Side-chain replacements in a nanobody against an ATP synthase subunit

Our target is the ATP synthase F1 complex delta/epsilon subunit N-terminal domain-containing protein from Eubacteriales.

Target sequence: MLDRLTLTILTADKRFYQGDVKRINITNKEGILEILPNHIPLITTVIPSVTRFVDIEGKEHRLFTSAGIIRVKKGQVDLLCEDSKWVDNQ

Starting nanobody, numbered sequentially: EVQLVESGGGVVQPGGSLRLSCVASRIDVEDAVMAWYRQTPGNQRDWLATIADNGRKWYADSVKGRFTVSRDNAKNTVYLQMNSLRPEDTALYYCRDILYEYWGQGTLVTVSS

This is the structural model for those sequences.
Amino acid sequence: MLDRLTLTILTADKRFYQGDVKRINITNKEGILEILPNHIPLITTVIPSVTRFVDIEGKEHRLFTSAGIIRVKKGQVDLLCEDSKWVDNQ
Amino acid sequence: EVQLVESGGGVVQPGGSLRLSCVASRIDVEDAVMAWYRQTPGNQRDWLATIADNGRKWYADSVKGRFTVSRDNAKNTVYLQMNSLRPEDTALYYCRDILYEYWGQGTLVTVSS
């Protein structure tokens, strides 16, 4: 039983984020999905949106992520998009 | 208070074109991530196109090749050029600042013979 996800966010220019997180919320055309550590395998497209994740210390992070693809398998989450930037928590 | 005002909607025949405008106030579109959505009655708003502050653009598959998003920073305006319009494009069209979830009032596009 996994207690965390390994999250990698890649953009065209760089590895934007790499770390362990408790959960991540992403948006596809159907709506918002929450990914927890034992989520079943999933590949879906994502739309340009505000993506949110909670790190292992419990802090919430918000970022813009462009259109792209997310892959979830065995506690690994890879989000591949063209562009991303951090969004202040306001 | 941020305001977004869409315009340019109307009635058009299939195969026709329209250009929608979204004039922003109290934000600079140059620094925003702006998007177009549309909605038919009883359905959720569907994402169509996004233009980011760095000028990059993304489109939903349903409109790729037919619709073009652009902006004019001097006029603080975002545009949606819609070509080769089809009856299924009939909807209320909204612009949005996705970083701060501001929405406009919408402009109606009707595609019919």

Every structure and binding outcome here comes from computation, with nothing measured.

Design 1. We begin with R56Y and W58Y in the binder's CDR2. R56 rests against target E82, while W58 lies across target P48, F64, S66, A67 and D83 and hydrogen-bonds to E82. The predicted call is much weaker binding. No reliable pose emerges. Tyrosine may cover less surface than tryptophan, but a positive charge also disappears, so either replacement could be responsible.

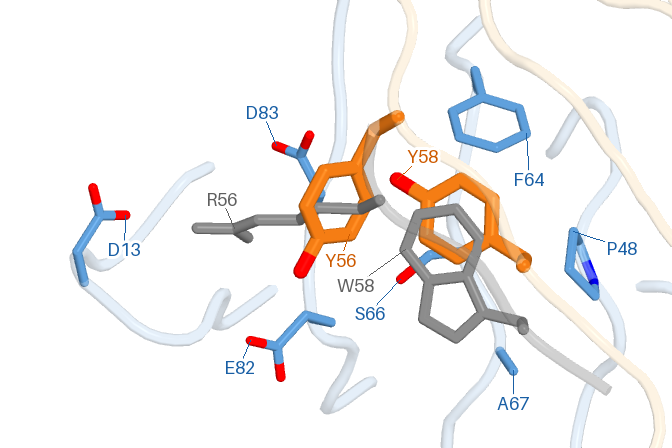
W58Y and R56Y near target P48, F64, E82 and D83, with old side chains gray, new ones orange and target residues blue. Each close-up shows one of several predicted models, with close polar atoms joined by dashes; the text goes by what most predictions agree on, which may be fewer bonds.

Design 2. Next we pair R56Y with W58A, again changing the residues that meet target E82. The binder is predicted to hold the target far less strongly, and its placement is uncertain. Alanine removes the whole ring system, plausibly leaving a gap, though R56Y may contribute too.

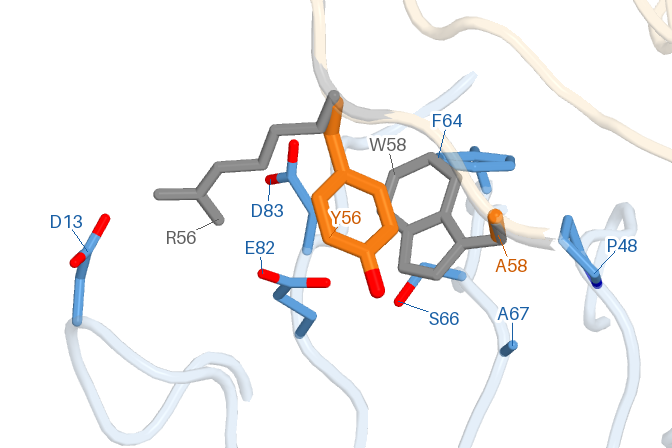
W58A and R56Y laid onto the earlier pose, near target P48, F64, E82 and D83.

Design 3. V33I enlarges a CDR1 residue touching target F64, and R56Q neutralizes the arginine beside target E82. Predicted affinity drops sharply, with no dependable pose. Crowding at F64 and lost attraction to an acidic loop are both possible.

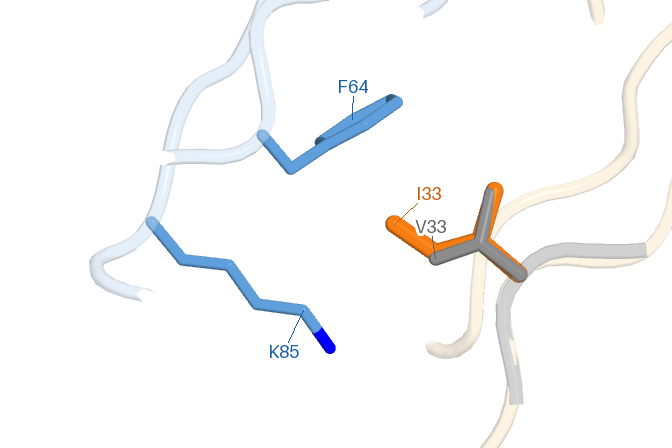
V33I laid onto the earlier pose, beside target F64 and K85.

Design 4. Now take D53W with W58N. Binder D53 forms a salt bridge with target K85, and W58 spans the surface around target P48 and F64. Compared with the starting design, still our current lead, the pair produces much looser modelled binding. The complex is poorly defined, perhaps because a charge pair and a broad aromatic contact go together.

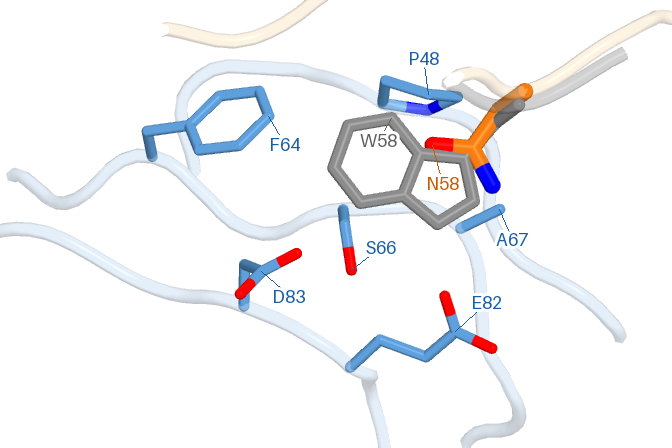
W58N near target P48, F64, S66, A67, E82 and D83.

Design 5. We look at T50S and R56G, whose original CDR2 residues touch target P48 and E82, respectively. The prediction is a large reduction in binding, without a trustworthy pose. Serine gives up a methyl group and glycine an entire side chain, and we cannot separate their effects.

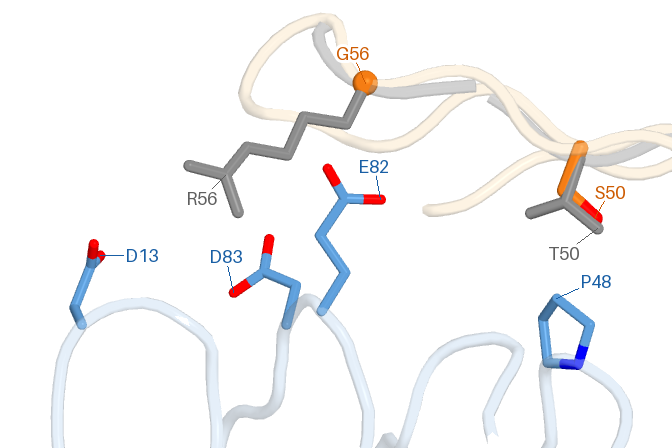
R56G and T50S laid onto the earlier pose, near target P48, E82 and D83.

Design 6. N54Y changes a CDR2 asparagine that hydrogen-bonds to target D83. With this replacement, the binder is expected to bind far less strongly. It finds no settled position, which suggests that a bulky ring cannot stand in for the small amide here.

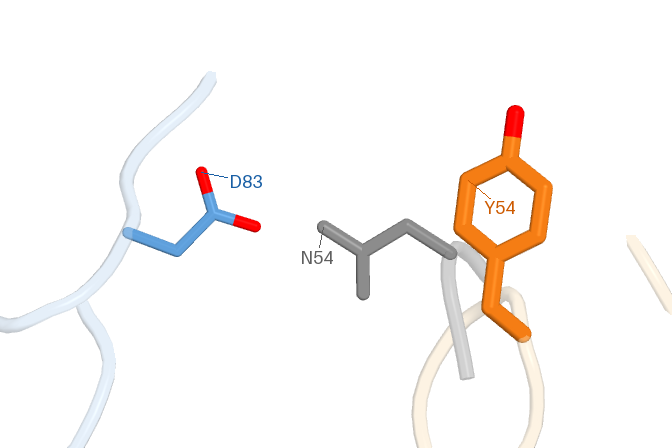
N54Y beside target D83.

Design 7. I98L reshapes a CDR3 residue that touches target S49 and F64. The variant's predicted affinity increases, and it becomes the current lead. L98 keeps both contacts and also reaches target P48. Leucine is the same size as isoleucine but branches farther from the backbone, which probably fits this largely nonpolar surface better.

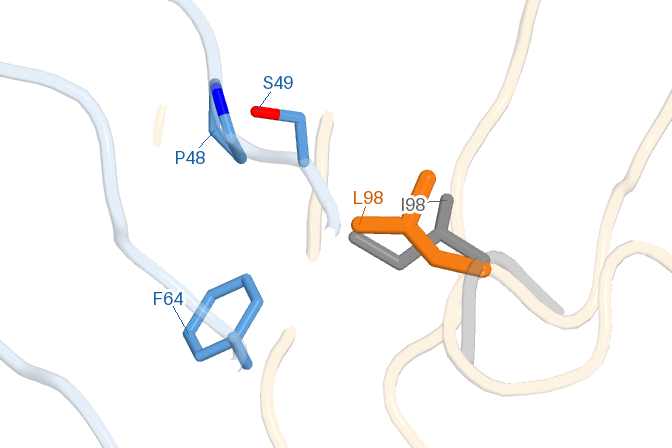
I98L near target P48, S49 and F64.

Design 8. With L98 carried forward, we try W58V alone, changing the tryptophan that covers the target's P48 and F64 patch and bonds to E82. Against the current lead, it produces far looser predicted binding. No convincing pose remains. This isolates position 58, and the likely explanation is that valine supplies neither the broad ring nor its hydrogen-bond donor.

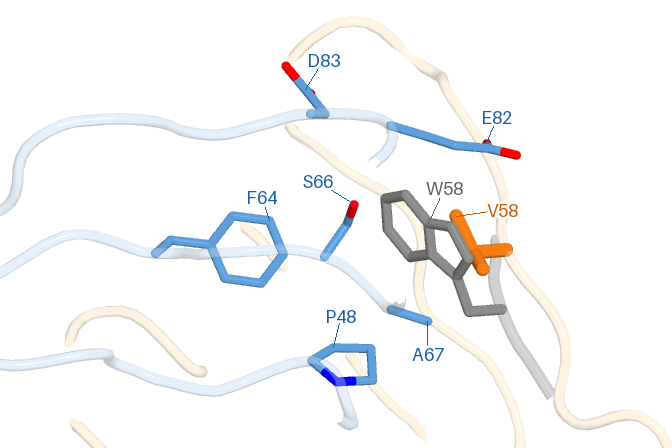
W58V near target P48, F64, S66, A67, E82 and D83.

Design 9. Here are R56E and Y100R. In the current lead, R56 forms salt bridges with target E82 and D83, and Y100 in CDR3 touches target Q90. The computed verdict is much weaker binding, with the pose unresolved. Glutamate would probably be repelled by that acidic pair, although Y100R may share the blame.

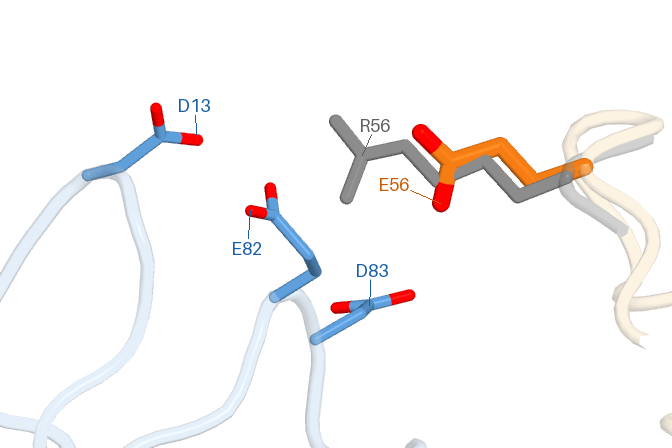
R56E near target D13, E82 and D83.

Design 10. We combine W58L with L99E. Both original residues touch target F64, and L99 in CDR3 also makes a backbone hydrogen bond to target R62. So modified, the binder is predicted to bind much less strongly, and it cannot be placed reliably. Shrinking one nonpolar neighbor of F64 and charging another could each be costly.

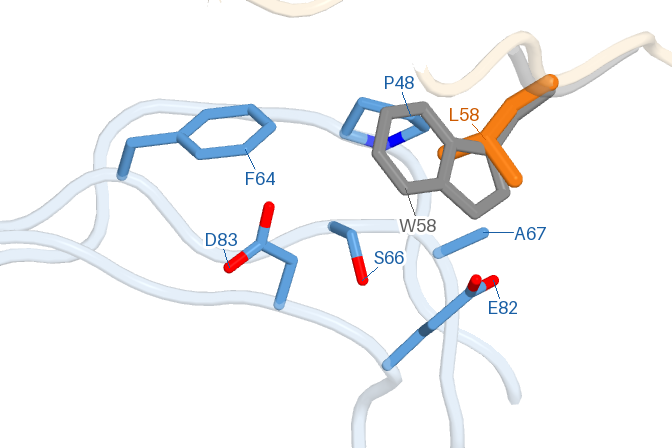
W58L laid onto the earlier pose, near target P48, F64, E82 and D83.

Design 11. V33L alone lengthens the binder's valine against target F64. Modelled affinity falls steeply, and no clear pose appears. Since leucine is also hydrophobic, the problem is probably size or shape.

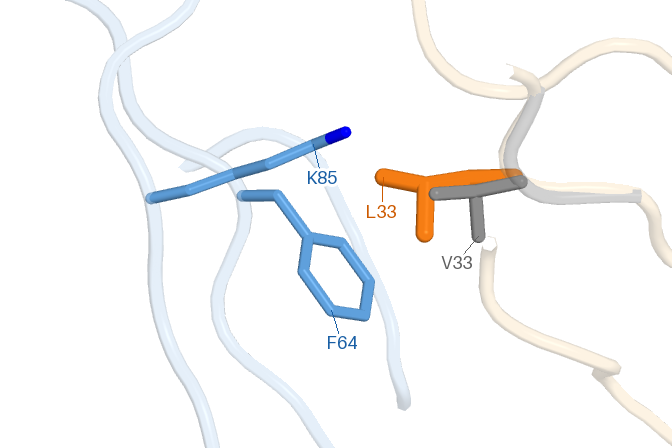
V33L laid onto the earlier pose, beside target F64 and K85.

Design 12. V33Q changes that same neighbor of target F64, while E101Q changes a CDR3 glutamate salt-bridged to target R52. Relative to the current lead, the computed binding is far looser. The arrangement is uncertain. A longer, polar residue may suit F64 poorly, and a neutral amide cannot preserve the salt bridge.

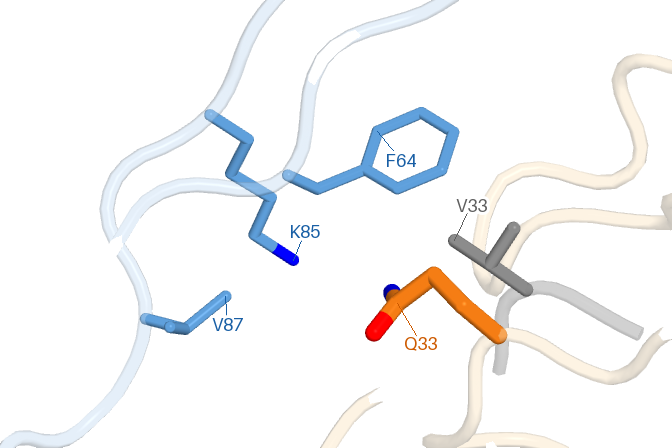
V33Q near target F64, K85 and V87.

Design 13. Consider V33F with Y102N. V33 touches target F64, whereas Y102 in CDR3 has no lasting target contact. The predicted call is a large loss of binding, with no credible pose. Y102N could matter indirectly, but every replacement tried at 33 is larger than valine, consistent with limited room there.

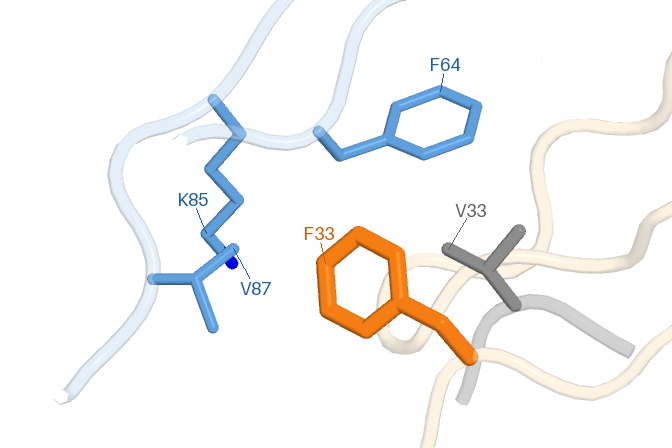
V33F near target F64, K85 and V87.

Design 14. V29I and A32S change CDR1 residues that make no consistent contact with the target. Carrying both, the binder is predicted to bind more strongly, and this becomes the current lead. Neither new residue makes steady target contact, but binder E101 gains a salt bridge to target R62. A subtle shift in the loops is conceivable, though the contacts do not explain how either replacement would help.

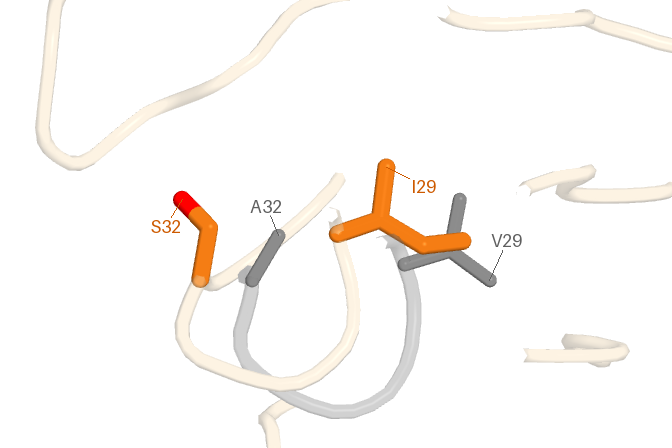
V29I and A32S, with no target residue close enough to be drawn.

Design 15. Keeping I29, S32 and L98, we make L99V. The leucine leans on target F64, and its backbone hydrogen-bonds to target R62. Predicted affinity decreases greatly. V99 retains the backbone bond but loses F64, so the leucine's longer reach appears to matter.

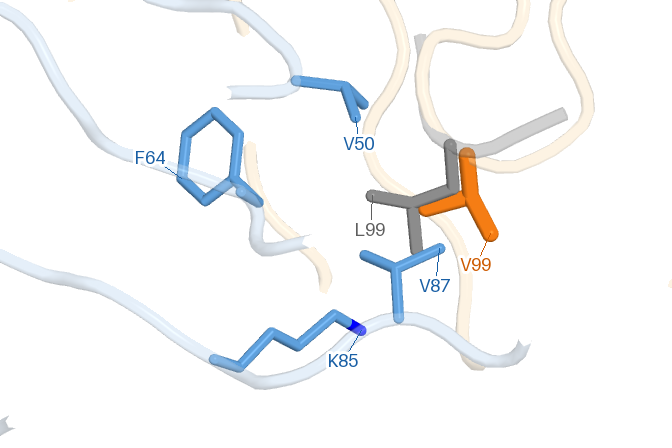
L99V near target V50, F64, K85 and V87.

Design 16. Now we make E30K and R56K. The binder's E30, in CDR1, has no persistent target contact, and R56 is salt-bridged to target D83. Compared with the current lead, the pair produces tighter predicted binding and takes its place. K56 keeps the salt bridge and also nestles against D83, while K30 still makes no steady contact. Lysine may fit the acidic loop better, but the charge reversal at 30 could also contribute.

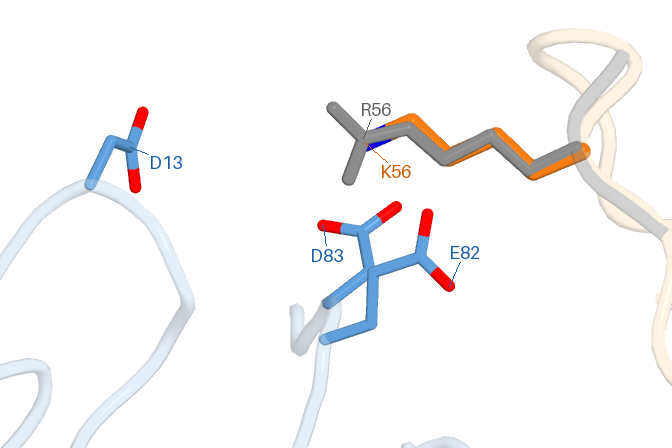
R56K near target D13, E82 and D83.

Design 17. With both lysines retained, we look at D53E and N54S. Binder D53 pairs with target K85, and N54 hydrogen-bonds to target D83. The prediction is reduced binding, so the current lead stays. E53 preserves the salt bridge and lies against K85, and binder Q44 gains a hydrogen bond to the backbone of target E30. However, S54 loses D83. Serine's short reach is a plausible cause, though D53E is not tested separately.

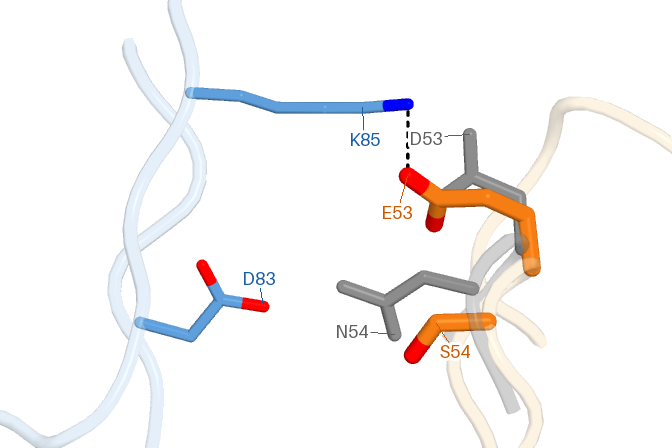
D53E and N54S beside target D83 and K85.

The best overall is design 16, carrying V29I, E30K, A32S, R56K and I98L. Its interface is modelled with confidence, and its predicted binding is far stronger than the starting nanobody's.

Final sequence: EVQLVESGGGVVQPGGSLRLSCVASRIDIKDSVMAWYRQTPGNQRDWLATIADNGKKWYADSVKGRFTVSRDNAKNTVYLQMNSLRPEDTALYYCRDLLYEYWGQGTLVTVSS

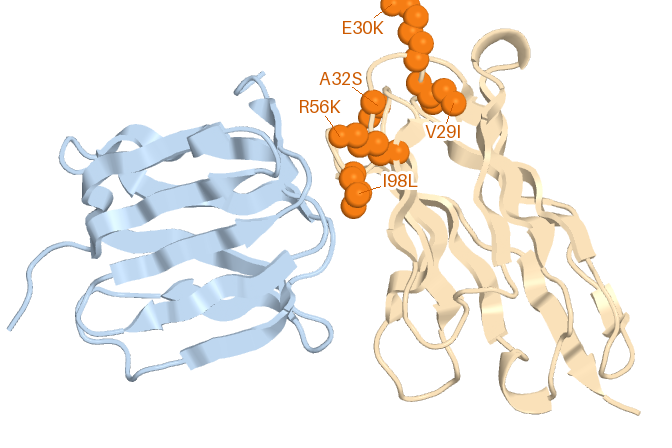
The final complex, with the target pale blue, the binder pale orange and side chains that differ from the start as orange spheres.

So what does this target want? The predictions favor closely fitted nonpolar side chains around its I47, P48 and F64. On the binder, that means tryptophan at 58, which also hydrogen-bonds to target E82, a compact valine at 33, and leucines at 98 and 99. In the final model, L98 meets P48 and L99 meets F64. Binder T50 and the untested framework residue W47 also cover P48.

Around that patch, the predictions favor complementary polar groups: asparagine at binder 54 and a positive residue at 56 for target D83, an acid at 53 for target K85, and glutamate at 101 for target R52 and R62. The evidence for these charges comes from contacts and paired replacements, so it is less direct. The CDR1 residues I29, K30 and S32 belong to the favored design without a clear individual role.

The models argue against shrinking W58 or L99, enlarging V33, putting a bulky ring at 54, or removing the positive charge at 56. Even among similar hydrophobic side chains, shape and reach can change the predicted binding considerably.